# Designing a minibinder against TsaE

TsaE is a bacterial protein that helps make threonylcarbamoyladenosine, a modified nucleoside in tRNA. The site here combines a strand near its N-terminus with a helix near its C-terminus and the neighboring loops.

The target sequence: MNTRSTFSCAITVSSLEKFQELGVSLGRLIPSSFVIGLNGELGSGKTTLVRSLCQGLECSSLEFVTSPTFVLMQEYQGRCTVHHLDVYRLESESQFLDFGGDELFQGGNVVLIEWADKIKKCLPASRMDIFLEVLVQEERRIHISLLGDLGCSRVLADLVRLVESL

The starting binder, 79 residues long: RREFVYTLDIDDDDDDREYQIVVYRNDDDDDDGDDGPAYSAYFYEIDDGDPEFLGEYITVYSVDDLLRALYSFADYLNF

Backbone model:
Amino acid sequence: MNTRSTFSCAITVSSLEKFQELGVSLGRLIPSSFVIGLNGELGSGKTTLVRSLCQGLECSSLEFVTSPTFVLMQEYQGRCTVHHLDVYRLESESQFLDFGGDELFQGGNVVLIEWADKIKKCLPASRMDIFLEVLVQEERRIHISLLGDLGCSRVLADLVRLVESL
Amino acid sequence: RREFVYTLDIDDDDDDREYQIVVYRNDDDDDDGDDGPAYSAYFYEIDDGDPEFLGEYITVYSVDDLLRALYSFADYLNF
Repeated sequence: MNTRSTFSCAITVSSLEKFQELGVSLGRLIPSSFVIGLNGELGSGKTTLVRSLCQGLECSSLEFVTSPTFVLMQEYQGRCTVHHLDVYRLESESQFLDFGGDELFQGGNVVLIEWADKIKKCLPASRMDIFLEVLVQEERRIHISLLGDLGCSRVLADLVRLVESL
Repeated sequence: RREFVYTLDIDDDDDDREYQIVVYRNDDDDDDGDDGPAYSAYFYEIDDGDPEFLGEYITVYSVDDLLRALYSFADYLNF
């Protein structure tokens, strides 16, 4: 079996504006075949971050980046196709597979998954995980992990440069 | 000065070895060590959850050099 790696960092932001700016900046560095798992408690800002990521991905219909009730998936067009999933209401990983959700991980698309830990075993090994931690008052800590093969992706370099520019 | 900023965890499933690089950013905004390095990276092997310092660390002076060091370590561990 091959070696696996996890690169981790964290960014603390003190305002909604800074949180959104970070999301846009992250969206700009995402390549055209990429999976992001988003986790954090209800109200932590997952959907807000998706909207900002989509802005950085140059998506045209940002006002529909809203709460996913029973829709499960929405699709946006940016630099590439972006699939936005919210699996909160799924009861099992089997339900995700029954919908063919794993087919979304084929190349050419960006997949953004809210509540991704609920389908963790279905997620591709190479991906970005973001955990949103609510701190005191309006502060958020954004924990970012890059998972996957050794040899470091261009995403790792871009992420480090982004963090060090803040 | 010892502000932890990045980790790289490497898990080699074939030989059950785990490694960790811990990167610290050296803060120079109130520091009299202006010629000091920008980052320090420490190398560990994880043995049953206990980090064991490998006796190697590096200091680098730029983001580009930090990235080169991380890539080099990852390549070295690929064996």

The binder's first strand pairs with the target's strand, while its helix lies against the target's helix. All structures and changes in binding here come from computation, not experiment. Each trial makes two binder substitutions in the best design so far, initially the starting one, and is compared with it.

1. What happens with phenylalanine in place of Leu8 and isoleucine in place of Asp64? Leu8 rests against the target's Phe7, and Asp64 forms a salt bridge with its Arg161. Predicted affinity is much lower, and no reliable bound arrangement emerges. Crowding near Phe7, loss of the charge pair, or both could be responsible.

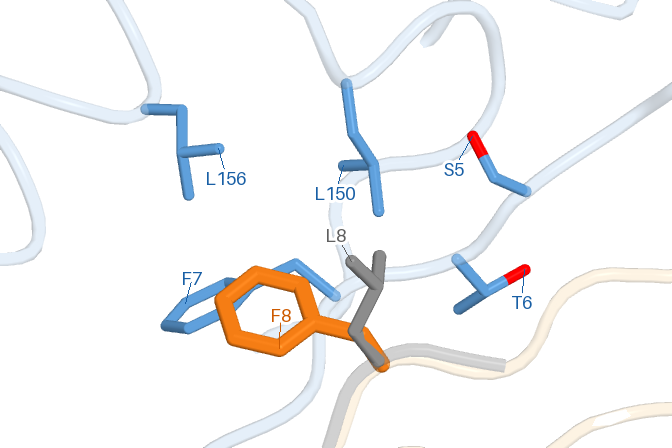
Phenylalanine in place of Leu8 near target Ser5, Thr6 and Phe7, with the old side chain gray, the new one orange and target residues blue. These views use one predicted model apiece and draw its polar contacts as dashes; the text follows the consensus of the predictions, so the two can differ.

2. How about valine in place of Ile10 and proline in place of Ala74? Ile10 grazes target residues Thr3 to Ser5, while Ala74, in the binder's helix, touches the target's Leu150. The pair gives much lower predicted affinity. The binder shifts, Val10 meets target Met1 and Thr3, and Pro74 makes no lasting contact. Proline lacks a backbone hydrogen-bond donor and may distort the helix.

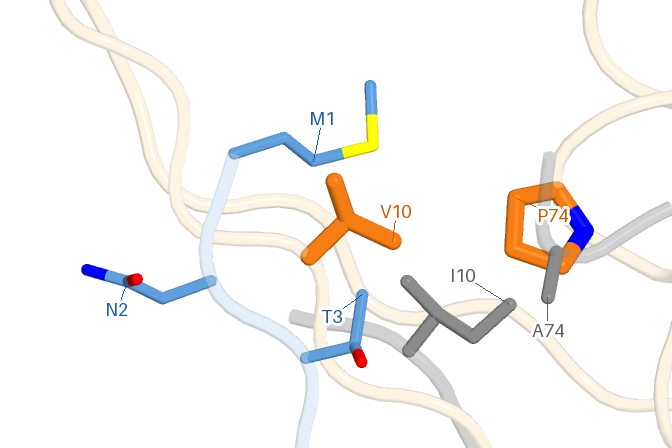
Valine in place of Ile10 and proline in place of Ala74, with target Met1, Asn2 and Thr3.

3. What do glycine in place of Asp9 and leucine in place of Asp12 do? Asp9 makes a backbone hydrogen bond with the target's Thr6, and Asp12 brushes its Thr3. Predicted affinity is far lower. Gly9 bonds to target Arg4 instead, and Leu12 reaches target Met1. Flexible glycine may let the strand pairing slip.

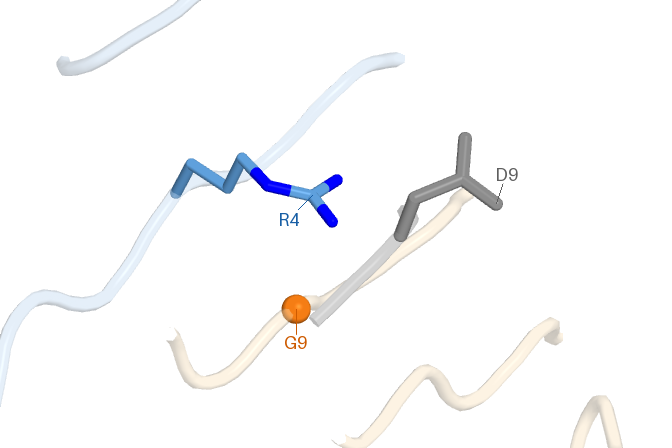
Glycine in place of Asp9, with target Arg4.

4. What follows from phenylalanine in place of Leu8, now with threonine in place of Ile10? The old residues contact the target's Phe7 and, lightly, its Thr3 to Ser5. Much lower predicted affinity results. The binder moves: Phe8 lies against target Thr3 and Ser5, and binder Tyr6 leaves target Cys9, Val160 and Val163. Both trials with Phe8 fare poorly, suggesting the ring fits badly, though neither tests it alone.

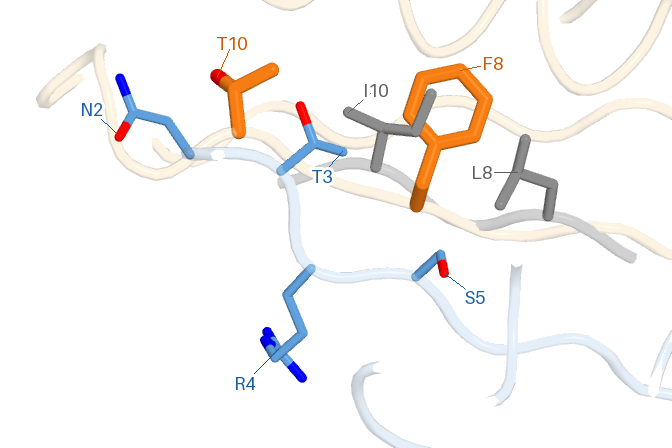
Phenylalanine in place of Leu8 and threonine in place of Ile10, with target Asn2 through Ser5.

5. What about asparagine in place of Asp9 and phenylalanine in place of Tyr71? Asp9 pairs with the backbone of the target's Thr6, and Tyr71, on the helix, touches its Cys152. Predicted affinity is higher, and this becomes the best design so far. Asn9 keeps the backbone bond, while Phe71 contacts target Cys152, Ser153, Leu156 and Ala157. Without a hydroxyl, the ring plausibly settles better onto this mostly nonpolar patch, although Asn9 may also contribute.

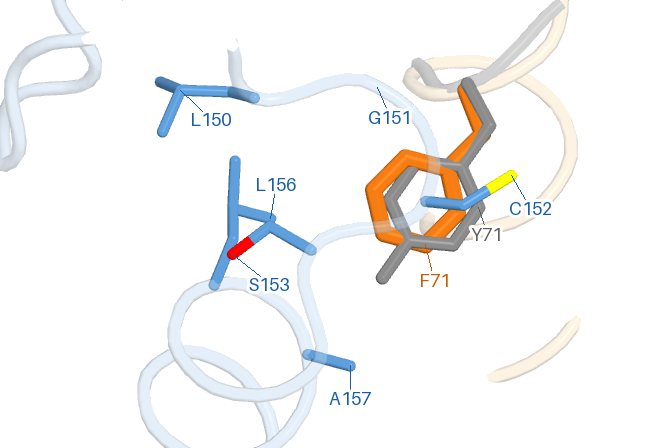
Phenylalanine in place of Tyr71, with target Cys152, Ser153, Leu156 and Ala157.

6. How does the helix respond to phenylalanine in place of Leu66 and glycine in place of Asp75? Leu66 only skims the target's Val160, and Asp75 has no consistent partner on the target. This version has lower predicted affinity. Phe66 does press on Val160, but binder Phe71 loses target Cys152. Glycine may loosen the helix, or the larger ring may nudge it.

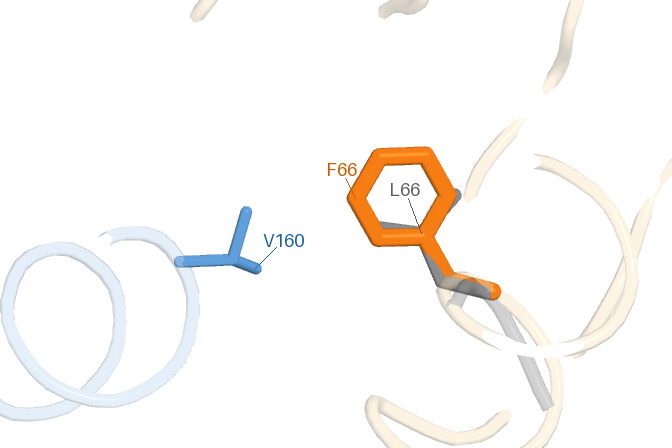
Phenylalanine in place of Leu66, with target Val160.

7. What comes of glutamate in place of Asp12 and alanine in place of Leu67? Asp12 grazes the target's Asn2 and Thr3, while Leu67 nestles among its Ala157, Val160 and Arg161. Predicted affinity ends up much lower. Glu12 behaves like its predecessor, but Ala67 reaches only Ala157. The likely cost is lost hydrophobic packing between the helices.

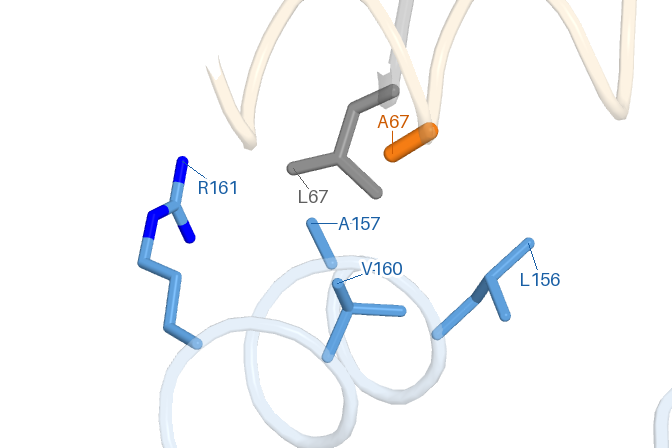
Alanine in place of Leu67, with target Leu156, Ala157, Val160 and Arg161.

8. What is the effect of leucine in place of Tyr6 and glutamate in place of Leu8? Both old residues touch the target's Phe7; Tyr6 also contacts its Cys9, Val160 and Val163 and hydrogen-bonds to its Glu164. Predicted affinity is lower. Leu6 keeps only Phe7, Glu8 hydrogen-bonds to target Ser5, and the binder slides out of its original backbone pairing. The two original side chains probably help hold the strands in register.

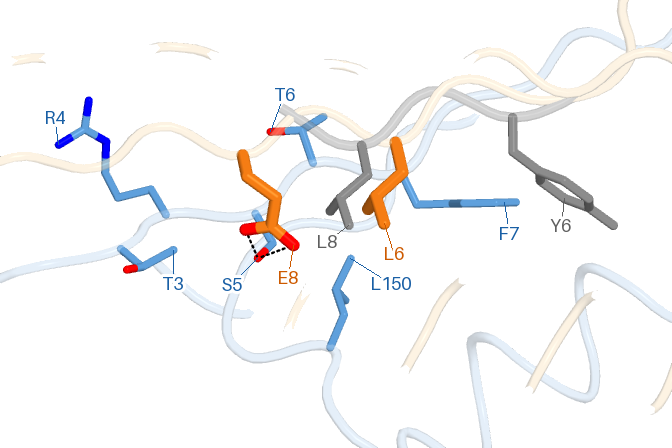
Leucine in place of Tyr6 and glutamate in place of Leu8, with target Ser5, Thr6 and Phe7.

9. And lysine in place of Tyr6, with glutamate in place of Asp75? Tyr6 spans the target's strand and helix, whereas Asp75 makes no regular contact. Lower affinity is predicted. The binder shifts, Lys6 bonds to the backbone of target Gly151, and Glu75 remains unengaged. A charged, flexible side chain seems a poor replacement for a ring among nonpolar target residues.

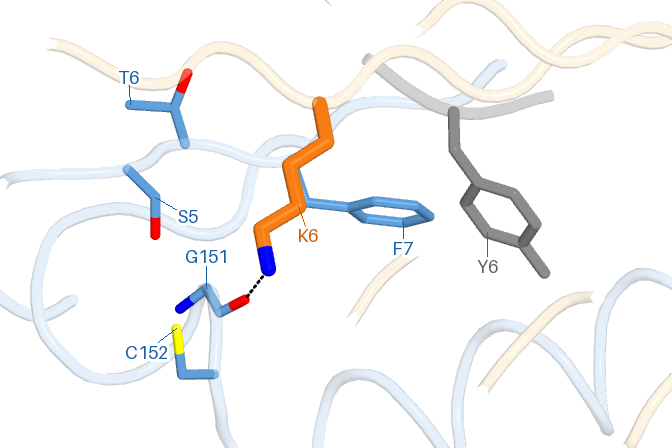
Lysine in place of Tyr6, with target Phe7, Gly151 and Cys152.

10. How do valine in place of Ile10 and aspartate in place of Leu67 fare? Ile10 sits loosely by the target's Thr3 to Ser5, and Leu67 rests on its Ala157, Val160 and Arg161. Predicted affinity is far lower, with no dependable placement of the binder. Burying a negative charge against alanine and valine is the likelier problem, even with arginine nearby.

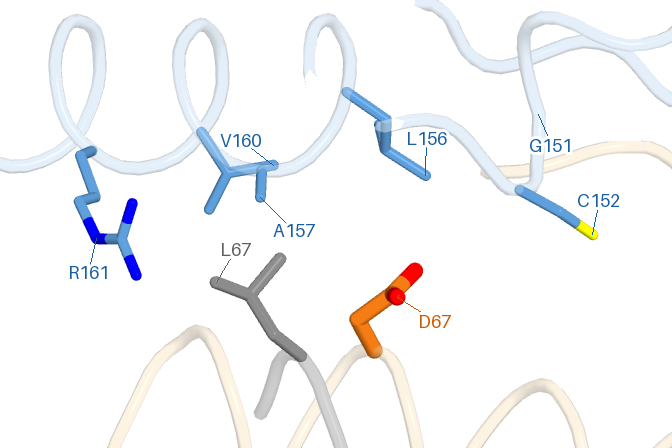
Aspartate in place of Leu67, with target Ala157, Val160 and Arg161.

11. What changes with arginine in place of Tyr39 and isoleucine in place of Leu77? Tyr39, on the binder's third strand, touches and hydrogen-bonds to the target's Glu164; Leu77 has no stable target contact. The result is much lower predicted affinity. Arg39 forms a salt bridge with Glu164, but binder Arg25 loses its own, and binder Tyr6 leaves target Val160. The arginines may compete, and branched isoleucine may suit the helix less well.

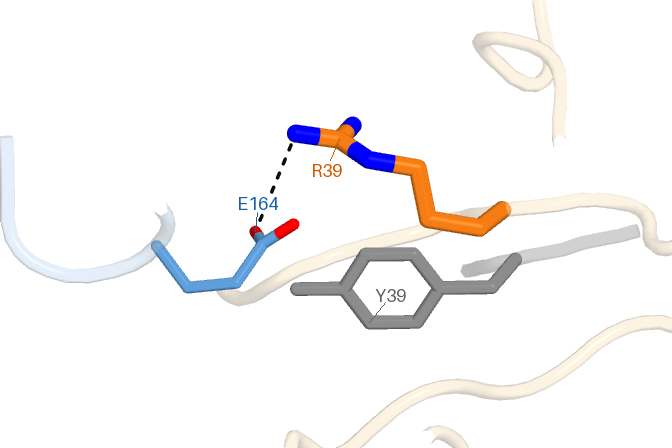
Arginine in place of Tyr39, with target Glu164.

12. What about alanine in place of Leu8 and tyrosine in place of Phe71? Leu8 leans on the target's Phe7, and Phe71 covers its Cys152, Ser153, Leu156 and Ala157. Predicted affinity comes out lower. Ala8 scarcely reaches Phe7, and Tyr71 gains a hydrogen bond to the Ser153 backbone but loses Ala157. Thinner nonpolar packing at either position could explain this.

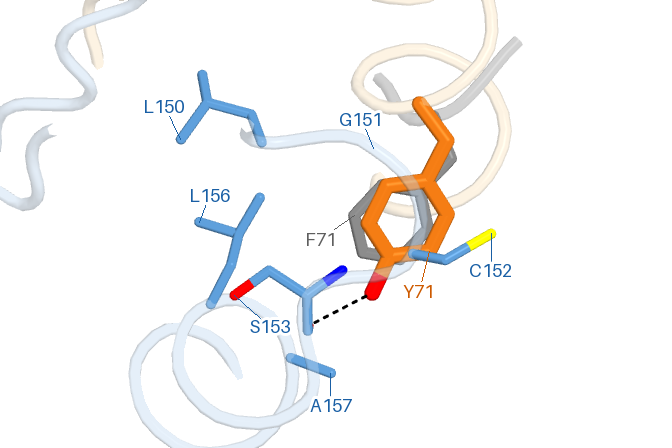
Tyrosine in place of Phe71, with target Cys152, Ser153, Leu156 and Ala157.

13. What do glutamate in place of Asp11 and asparagine in place of Asp12 bring? Asp11 pairs with the backbone of the target's Arg4, and Asp12 brushes its Asn2 and Thr3. Predicted affinity is essentially unchanged, so neither is kept. Glu11 retains the backbone bond and adds a salt bridge to Arg4, while Asn12 stays peripheral. A charge pair at the interface's edge may be worth little in competition with water.

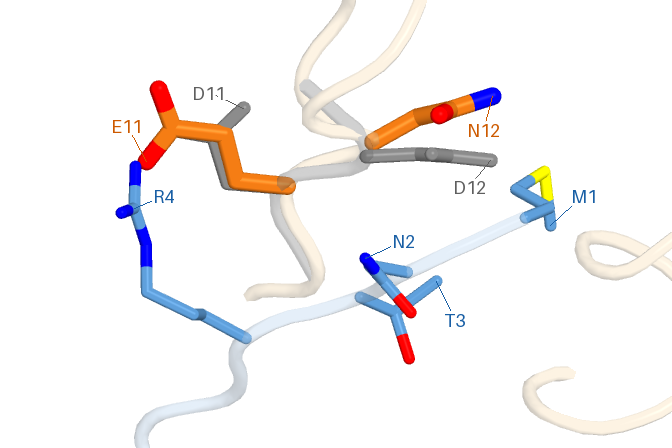
Glutamate in place of Asp11 and asparagine in place of Asp12, with target Asn2, Thr3 and Arg4.

14. What happens with phenylalanine in place of Tyr6 and glutamine in place of Ile10? Tyr6 lies between the target's Phe7 and its helix, bonding to its Glu164, while Ile10 skims its Thr3 to Ser5. Predicted affinity is much lower. The strand pairing slips, Phe6 contacts target Phe7 and Leu156, and Gln10 makes only slight contact. The tyrosine hydroxyl may help fix the pose, though Gln10 could share responsibility.

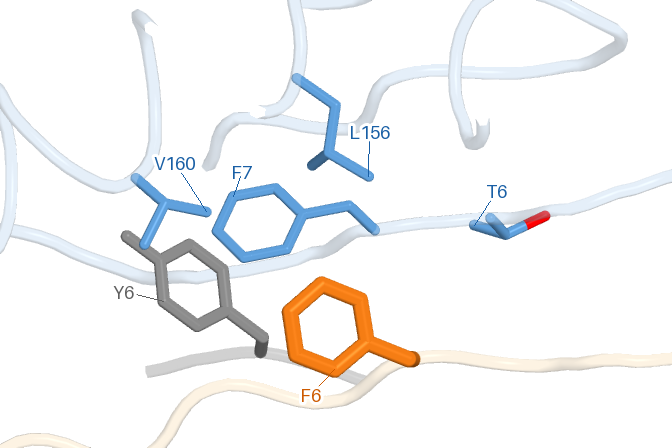
Phenylalanine in place of Tyr6, with target Phe7, Leu156 and Val160.

15. How about glutamate in place of Asp14 and lysine in place of Arg25? Asp14, in a loop, grazes the target's Asn2, and Arg25, on the second strand, forms a salt bridge with its Glu164. Far lower predicted affinity follows. Lys25 keeps the bridge and Glu14 has no lasting contact, but the binder shifts, pulling its Tyr6 from target Cys9, Val160 and Val163. The contacts do not explain why such mild substitutions move it.

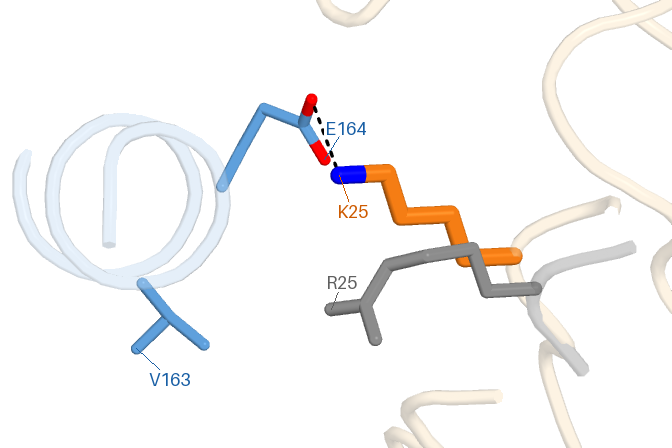
Lysine in place of Arg25, with target Val163 and Glu164.

16. What results from valine in place of Ile10 and asparagine in place of Tyr39? Ile10 lightly touches the target's Thr3 to Ser5, and Tyr39 rests against and hydrogen-bonds to its Glu164. Predicted affinity is higher, making this the best design so far. Val10 keeps the light contacts, and Asn39 hardly reaches Glu164. Elsewhere, binder Phe4, Val63 and Leu66 gain contact with target Val163, Arg161 and Glu164, respectively. A smaller residue 39 may let the target's helix settle closer, but neither substitution is tested alone.

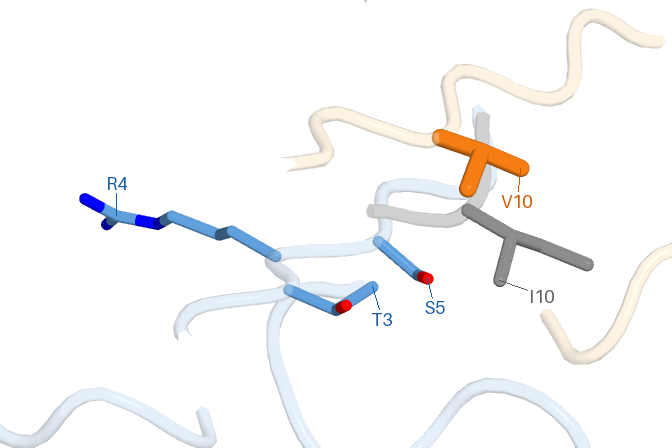
Valine in place of Ile10, with target Thr3, Arg4 and Ser5.

17. What do phenylalanine in place of Leu66 and tryptophan in place of Leu67 do? Leu66 contacts the target's Val160 and Glu164, and Leu67 its Ala157, Val160 and Arg161. Predicted affinity is much lower. Phe66 touches target Phe7 and Val160, while Trp67 turns to target Leu156 and Ala157, and binder Phe71 loses Leu156. The two large rings probably overfill the space between the helices.

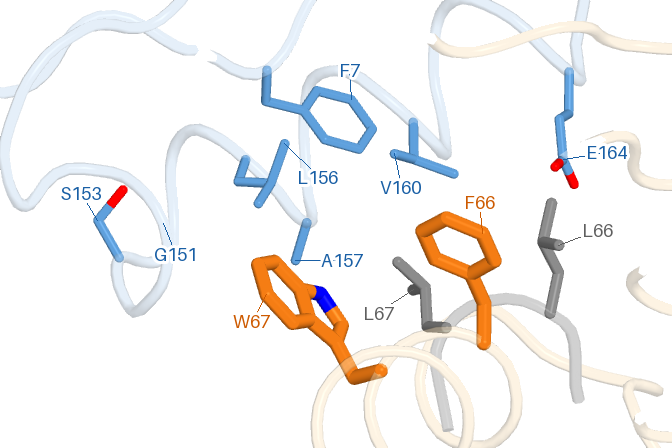
Phenylalanine in place of Leu66 and tryptophan in place of Leu67, with target Phe7, Leu156, Ala157 and Val160.

The best design overall comes from trial 16. It carries Asn9, Val10, Asn39 and Phe71, with a confidently modelled interface and higher predicted affinity than the start.

Its sequence: RREFVYTLNVDDDDDDREYQIVVYRNDDDDDDGDDGPANSAYFYEIDDGDPEFLGEYITVYSVDDLLRALFSFADYLNF

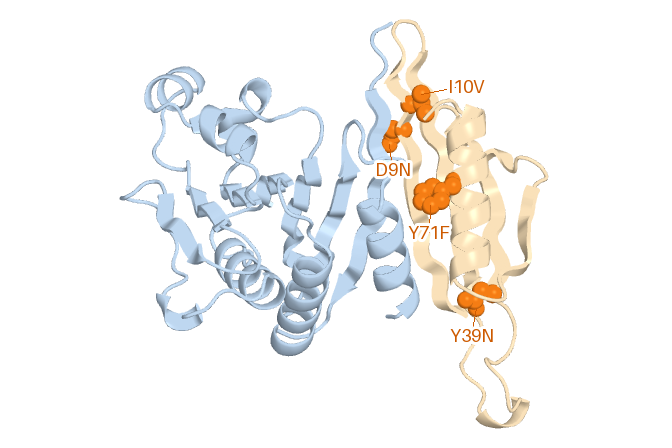
The final complex, with the target pale blue, the binder pale orange and side chains that differ from the start as orange spheres.

So what does TsaE want from a binder? Paired substitutions leave individual credit uncertain, but the predictions favor a strand whose residues 7, 9 and 11 make backbone bonds to the target's Ser8, Thr6 and Arg4. Along that strand, they favor tyrosine at 6, covering nonpolar target residues while bonding to its Glu164, and leucine at 8 against its Phe7.

On the binder's helix, they favor leucines at 66 and 67 against target Val160, and phenylalanine at 71 over target Leu156 and Ala157. The best design also keeps Asp64 paired with target Arg161, and has Arg25 and a small, neutral Asn39 near target Glu164.

The predictions argue against bulky rings at binder positions 8, 66 and 67, charges at 6, 8 and 67, alanine at 8 or 67, and glycine or proline within the binding strand and helix. Close nonpolar fit and a steady strand pairing appear to matter more than added salt bridges.